Designing a minibinder against the endoribonuclease YbeY

A phenylalanine on one strand of the bacterial endoribonuclease YbeY marked the site, which also took in neighboring strands, loops and a helix bearing leucine, tyrosine and glutamates. All structures here were computed, as was every verdict on binding, and nothing was measured.

Target sequence: MATILLTEKTPLGLAAGAVDHLLREALRLLGADHEVSVTAVGEAEMAELNRSYRGLEGATDVLSFALNEGEGGGVGDYWLGDIVVCPAVAARHAHEAKRPVAEEVRWVLIHGLLHLLGYDHERDAAAARLMREKEQWLLHQITTA

Starting binder, 89 residues: SQEEENALIRSFIDGLVEKIGADVEEIGMSEEEFNELSAPYADEVDLAENGDLEEMSSEQLREVHEALLYVGYPLMGERRLKREAEAAQ

Predicted structure:
Amino acid sequence: MATILLTEKTPLGLAAGAVDHLLREALRLLGADHEVSVTAVGEAEMAELNRSYRGLEGATDVLSFALNEGEGGGVGDYWLGDIVVCPAVAARHAHEAKRPVAEEVRWVLIHGLLHLLGYDHERDAAAARLMREKEQWLLHQITTA
Amino acid sequence: SQEEENALIRSFIDGLVEKIGADVEEIGMSEEEFNELSAPYADEVDLAENGDLEEMSSEQLREVHEALLYVGYPLMGERRLKREAEAAQ
């Protein structure tokens, strides 16, 4: 059964239990039994993480860190991973898109989860379309609690 | 429950210790290099490797977990770069 650890160093702005509900349901629909850590951080902290992991300047809305990567054919039913979210960046993106902040945060979490599960094949337009369709499908299937 | 959450945090700590060790070995990072990278979190790394996780408070467990993530993230970046360099040969 999927289990979610949430650490809010800064508020995500979702109702209590909403992150747990969203990600547990997404994993269930994807047929995955995953233990996932979610950490919400401020912009300065995200910028440092983005620089140290990706070599890029500035904060991004989400980073995903798969703890059990590299074991191709041996990927079992168990997976440890971490999703780091910057709600401030997500909020700016939501405002630019004229979308509710809570809906943008939900999208960011699903986007991060799919990256954690290996859906990030951004070099290929077909892979990008598949990921976007999966994101939309998951968000449509999972009601807010 | 708090105990269920603490058990989960301990599981993540154990996994991170194992992963950090594996990444250090794959990169070929020296002990001196690792000590420099992990210096801001030396106490937390020591607790993770040598401490009694069952005796730690929820706050201590979260501090150790966070520190291990911050040690692990740059290692994962270095490992990725090393693998990319090897694949390009």
């Amino acid at each position: 059964m999927a289990t979610i650890l949430l650490t809010e160093k800064t508020p995500l702005g979702l109702a209590a239990g909403a992150v747990d509900h969203l990600l547990r349901e997404a994993l269930r629909l994807l047929g995955a039994d995953h233990e996932v850590s979610v950490t919400a951080v401020g912009e300065a902290e995200m910028a440092e993480l983005n620089r140290s992991y990706r070599g890029l300047e500035g904060a991004t809305d989400v980073l995903s860190f798969a703890l059990n990567e590299g074991e191709g054919g041996g990927v079992g039913d168990y997976w440890l991973g971490d999703i780091v979210v910057c709600p401030a960046v997500a909020a700016r993106h939501a405002h630019e898109a004229k979308r509710p902040v809570a809906e943008e945060v939900r999208w960011v979490l699903i986007h991060g989860l799919l990256h954690l599960l290996g859906y990030d094949h951004e070099r290929d337009a077909a892979a990008a379309r598949l990921m976007r369709e999966k994101e939309q499908w998951l968000l449509h299937q999972i009601t807010t609690a | 429950s708090q105990e269920e959450e603490n058990a989960l945090i301990r599981s993540f700590i154990d996994g991170l210790v194992e992963k950090i060790g594996a990444d250090v070995e794959e990169i070929g990072m020296s002990e001196e290099e690792f000590n420099e990278l992990s210096a801001p979190y030396a106490d937390e790394v020591d607790l993770a490797e040598n401490g009694d996780l069952e005796e730690m408070s929820s706050e201590q467990l979260r501090e150790v977990h966070e520190a291990l993530l911050y040690v692990g993230y740059p290692l994962m970046g270095e490992r990725r770069l090393k693998r990319e360099a090897e694949a390009a040969q």

That phenylalanine was target F65, and the binder's fourth helix rested Y73 and M76 against it. The binder's first helix set L8, I9 and F12 on target L5. Each variant was made from the best design so far and compared with it.

The model output for I9->L + R62->V + Y70->A + Y73->F was impaired binding. V62 lacked the arginine's hydrogen bond to target T7, and A70 gave up the tyrosine's bond to target E45 and most of its packing. F73 stayed on target F65 and V84 but lost a hydrogen bond to D82, while L9 still met target L5. The lost polar contacts may have been responsible, and the starting design was kept.

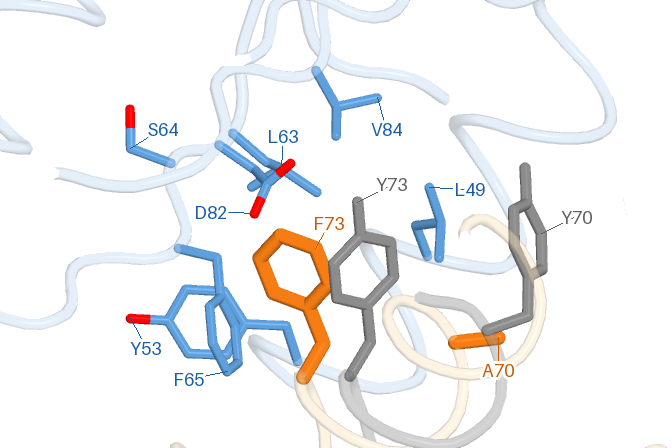
Y73->F and Y70->A with target L49, Y53, F65 and D82, showing old side chains in gray, new ones in orange and target residues in blue. Throughout, dashed lines are the polar contacts of just the one model drawn; the text goes by what most predictions agree on, which may be fewer bonds.

Binding was evaluated for H65->A + Y70->K + R80->M, which helped in the prediction. K70 preserved the packing on target E45 and L49 and formed a salt bridge with E45, despite lying near the positive target K9. M80 packed on target Y53, whose backbone the arginine had bonded to, and A65 removed a marginal contact. Pairing opposite charges was a plausible source of the gain. All three substitutions were carried forward.

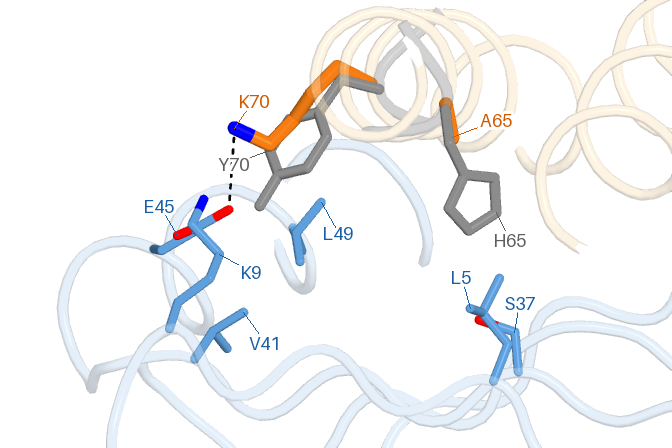
Y70->K and H65->A with target L5, K9, E45 and L49.

I9->L + E66->K + G77->A amounted to a large predicted downgrade, with no reliable placement of the binder. Binder E66 had formed a salt bridge with target K9, so lysine would have replaced attraction with repulsion. That seemed a likelier cause than the modest changes at binder I9, on target L5, and G77, which grazed target Y53.

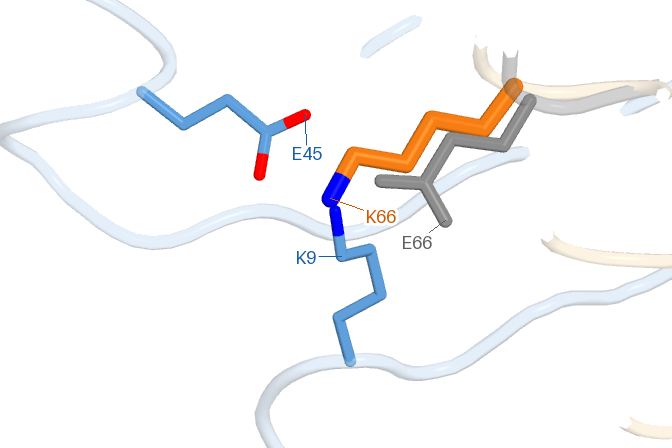
E66->K with target K9 and E45.

For E18->K + Y73->D + M76->V, the model reported greatly impaired binding and no dependable complex. Binder Y73 had packed among target L49, Y53, F65 and V84, largely nonpolar surroundings that would suit a short, charged aspartate poorly. Valine also had less reach than M76 toward target Y53 and F65, and the charge reversal at 18 altered a residue that had touched target V75.

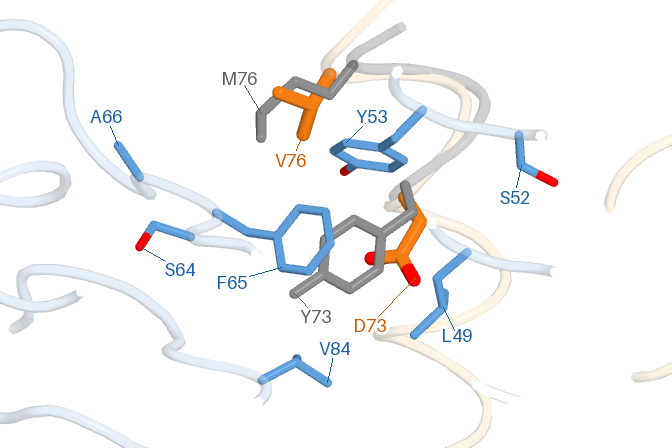
Y73->D and M76->V with target L49, Y53, F65 and V84.

Evaluation of L8->F + E18->K + R62->K + R83->E predicted serious harm to binding and left the pose uncertain. Binder L8 had fitted against target T3, L5, E35 and W79, where a rigid ring may have been too bulky. Lysine might not have reproduced the hydrogen bonds from R62 to target T7 and the L6 backbone, and E83 put a negative charge near target E69.

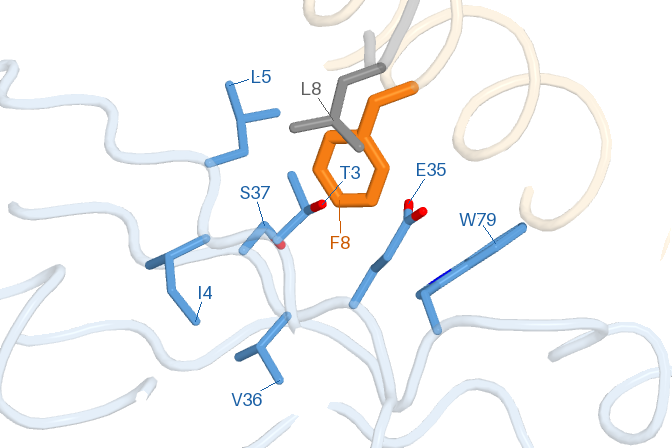
L8->F with target T3, L5, E35 and W79.

L8->S + F12->A + G15->A + R79->S counted as a steep downgrade in predicted binding, again without a credible complex. Binder L8 and F12 had together covered target L5 and W79, with F12 also reaching S37 and L67. Shrinking both probably stripped away much of the first helix's hydrophobic contact. Serine could not keep the salt bridge from binder R79 to target E69 either, while G15 had made only glancing contact.

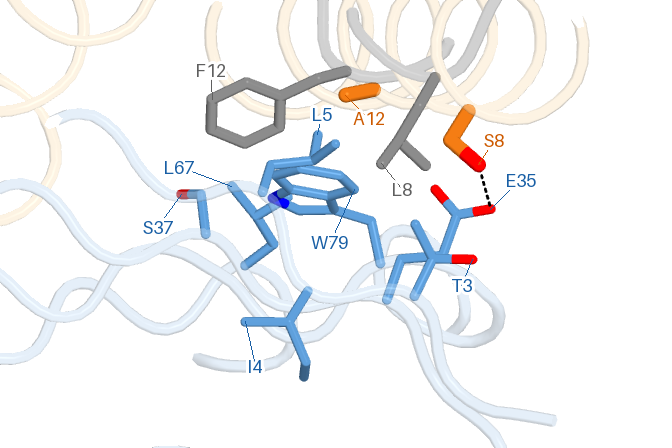
L8->S and F12->A with target L5, S37, L67 and W79.

The model returned much poorer binding for K19->L + L69->V + K70->M + R83->I and could not settle on a pose. Binder K19 and K70 had formed salt bridges with target E69 and E45, respectively, which neutral replacements could not do. Valine also shortened binder L69, which had rested on target F65 and D82. These losses may have added up.

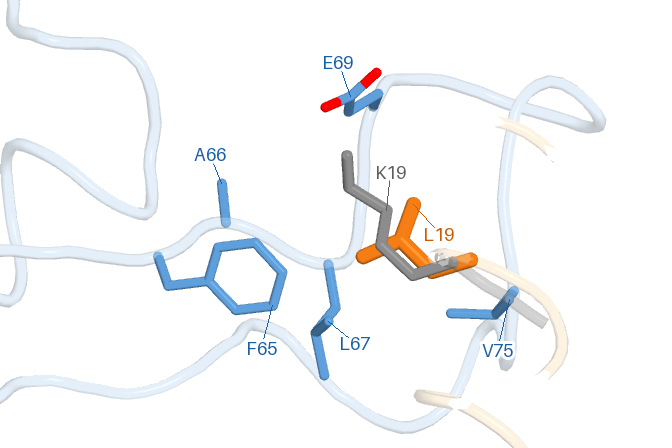
K19->L with target F65, L67 and E69.

When G15->S + E66->D + P74->A was evaluated, it helped predicted binding. S15 packed on target W79, whereas glycine had only brushed L67 and V75. The shorter D66 retained the salt bridge to target K9. A74 made less contact with target S52, but removing a proline may have relaxed the fourth helix, and neighboring Y73 gained contact with target S64 and a hydrogen bond to the F65 backbone. This became the best design so far.

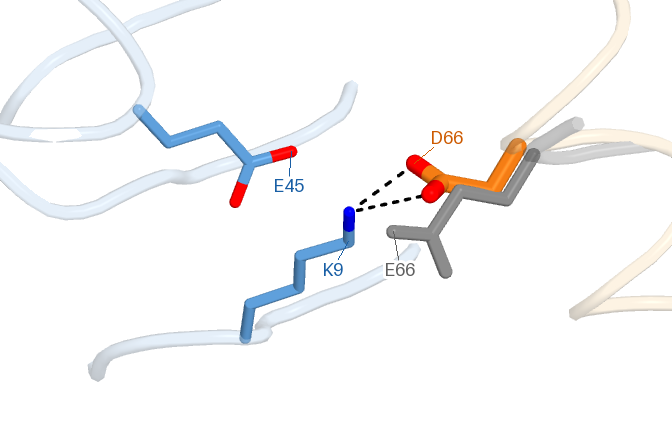
E66->D with target K9 and E45.

Y73->E + A74->K + M76->Y proved a severe downgrade in the calculation, which gave no trustworthy pose. Like aspartate before it, glutamate introduced a charge where the binder's ring had lain against target L49, Y53, F65 and V84. Tyrosine at 76 may also have crowded target Y53, while position 74 had scarcely touched the target.

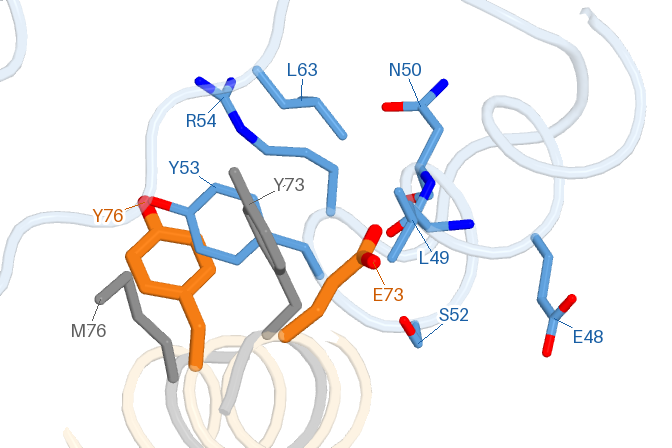
Y73->E and M76->Y with target L49, S52, Y53 and L63, the variant laid onto the earlier design's pose.

The computed result for F12->W + G72->A + M76->I was impaired binding. W12 kept the phenylalanine's partners and added target G81 and D82, I76 still met target Y53 and F65, and A72 lost only a faint contact. However, binder L16 left target F65, and binder Y73 lost its hydrogen bond to that residue's backbone. The new side chains may have nudged the helices out of position, so the variant was set aside.

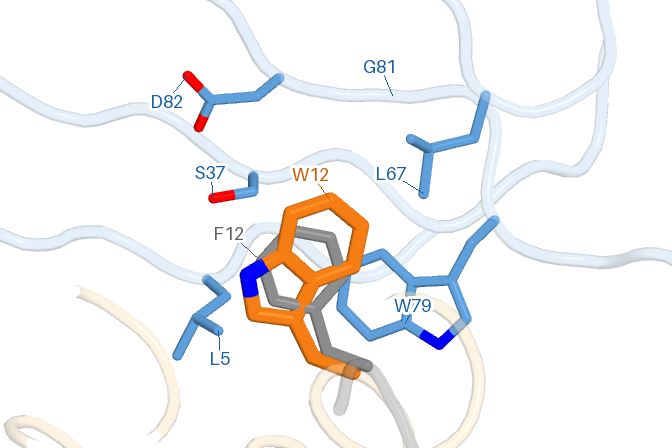
F12->W with target L5, S37, W79, G81 and D82.

Binding was assessed for L16->Q + E18->K + R62->S, which was predicted to hurt it badly. Binder L16 had packed on target F65 and L67, whereas polar Q16 merely grazed L67. S62 lost the hydrogen bond to target T7. Neither residue at 18 made steady contact, so the other two substitutions were the easier explanation, although every variant carrying K18 had fared badly.

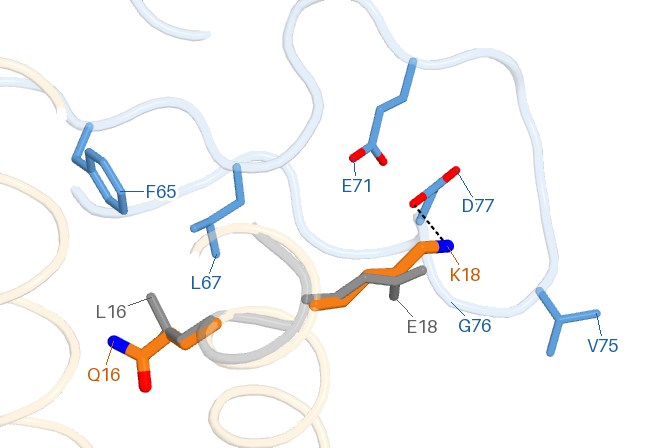
L16->Q and E18->K with target F65, L67 and V75.

I9->V + D14->K + S15->A came out as roughly neutral for predicted binding. V9 still packed on target L5, A15 met target W79 as serine had, and position 14 stayed clear of the target. The serine hydroxyl thus appeared dispensable. The best design so far was unchanged.

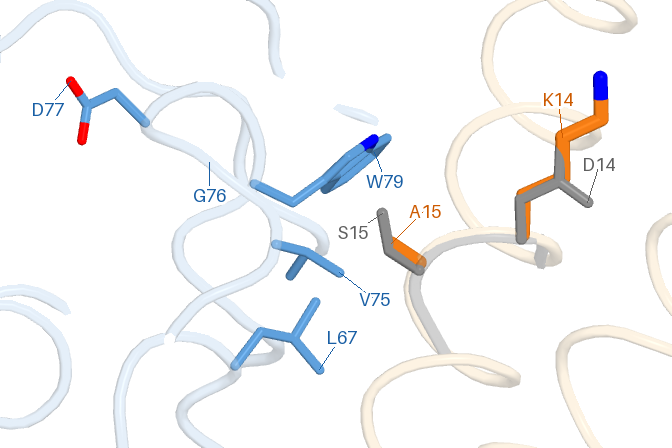
S15->A and D14->K with target L67, V75 and W79.

The model output for R62->E + L69->E + Y73->H + R79->Q was sharply impaired binding, with no convincing pose. Glutamate at binder position 69 would have faced the like charge of target D82, and histidine offered a smaller, more polar ring to the patch around target F65. The arginines that had bonded to target T7 and E69 were also gone, so several causes were possible.

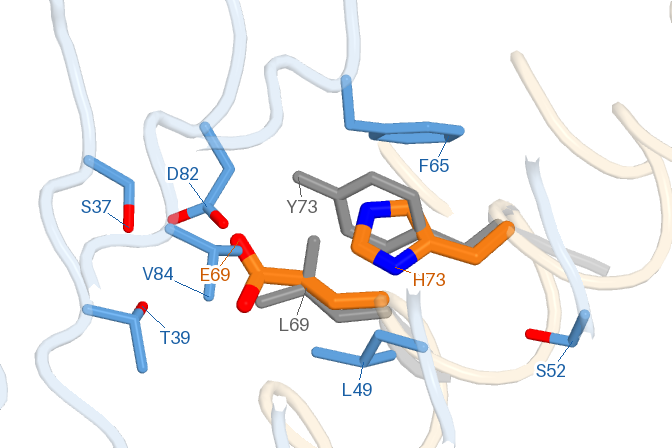
Y73->H and L69->E with target L49, F65, D82 and V84, the variant laid onto the earlier design's pose.

On evaluation, A22->Q + L37->F + P40->K + K70->H helped predicted binding. H70 exchanged the salt bridge with target E45 for a hydrogen bond, restored packing on target L49 and eased the likely repulsion from target K9. K40, in a binder loop, formed a new salt bridge with target E48. Q22 brushed target V75, and F37 made no steady contact. The gain plausibly came from positions 40 and 70, and all four substitutions were retained.

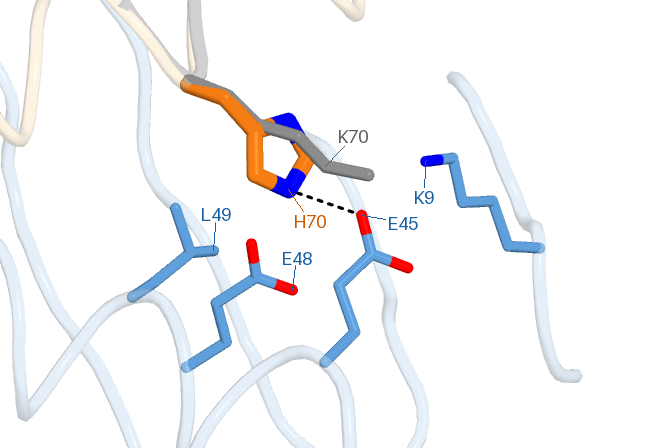
K70->H with target K9, E45, E48 and L49.

I27->V + D43->E + Y73->F + M80->N registered as an upgrade to predicted binding. F73 lost the tyrosine's hydrogen bonds but kept its packing on target L49, Y53, L63, S64, F65 and V84. Binder L69 regained target F65, and binder R62 bonded again to the target L6 backbone. N80 only skimmed target Y53, and V27 and E43 lay away from the interface. The ring therefore seemed to matter more than its hydroxyl, and the first variant may have suffered from its other substitutions. This set was carried forward.

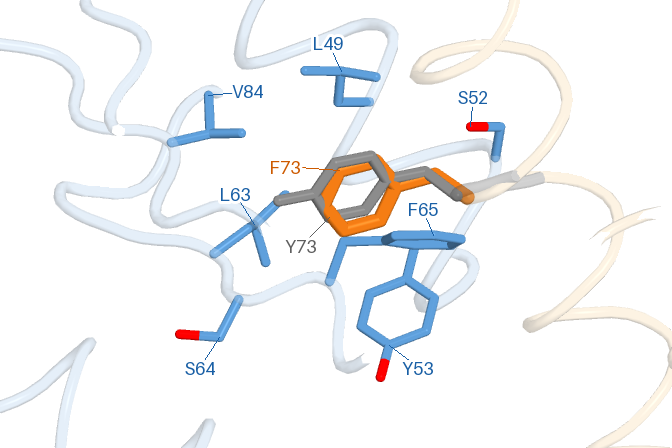
Y73->F with target L49, Y53, L63, F65 and V84.

For F12->Q + K19->Y + L69->I + F73->L, the model gave far poorer binding. L73 held only target F65, and I69 lost that residue. Q12 made hydrogen bonds to target S37 and D82 but abandoned L5 and L67. Y19 bonded to the target A66 backbone but lacked the salt bridge to target E69. The new hydrogen bonds apparently could not make up for the lost packing and charge pairing.

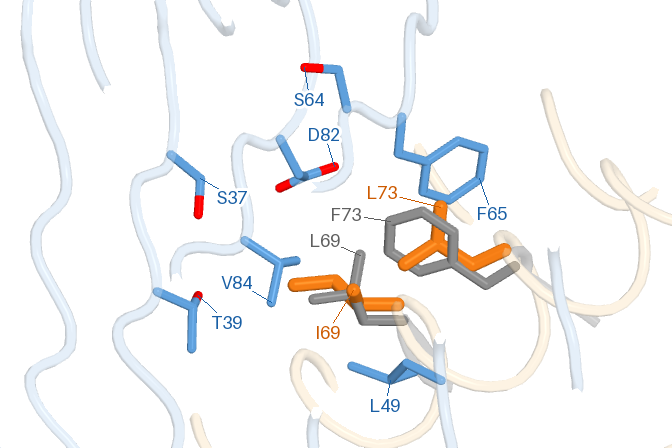
F73->L and L69->I with target L49, F65, D82 and V84.

The best design overall was the one produced by I27->V + D43->E + Y73->F + M80->N. It had a confidently modeled interface and was predicted to bind far better than the start.

Final binder: SQEEENALIRSFIDSLVEKIGQDVEEVGMSEEEFNEFSAKYAEEVDLAENGDLEEMSSEQLREVADALLHVGFALMGERNLKREAEAAQ

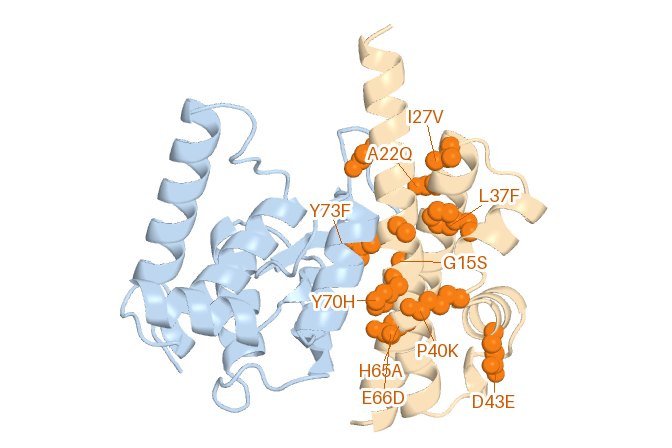
The final complex, with the target in pale blue, the binder in pale orange and side chains that differ from the start as orange spheres.

Because substitutions always came in groups, preferences at single positions remained inferences. The predictions favored a hydrophobic center: phenylalanine or tyrosine at binder position 73 against target L49, Y53, F65 and V84, supported by binder L16, L69 and M76. They also favored binder L8 and F12 over target L5 and W79, with an aliphatic residue at 9 and a small one at 15.

Around that center, the predictions favored binder K19 and R79 facing target E69, K40 facing target E48, R62 bonding to target T7, an acid at 66 facing target K9, and histidine or lysine at 70 beside target E45. They argued against placing like charges together, putting charged or smaller side chains at 73, and either enlarging or shrinking the residues at 8 and 12.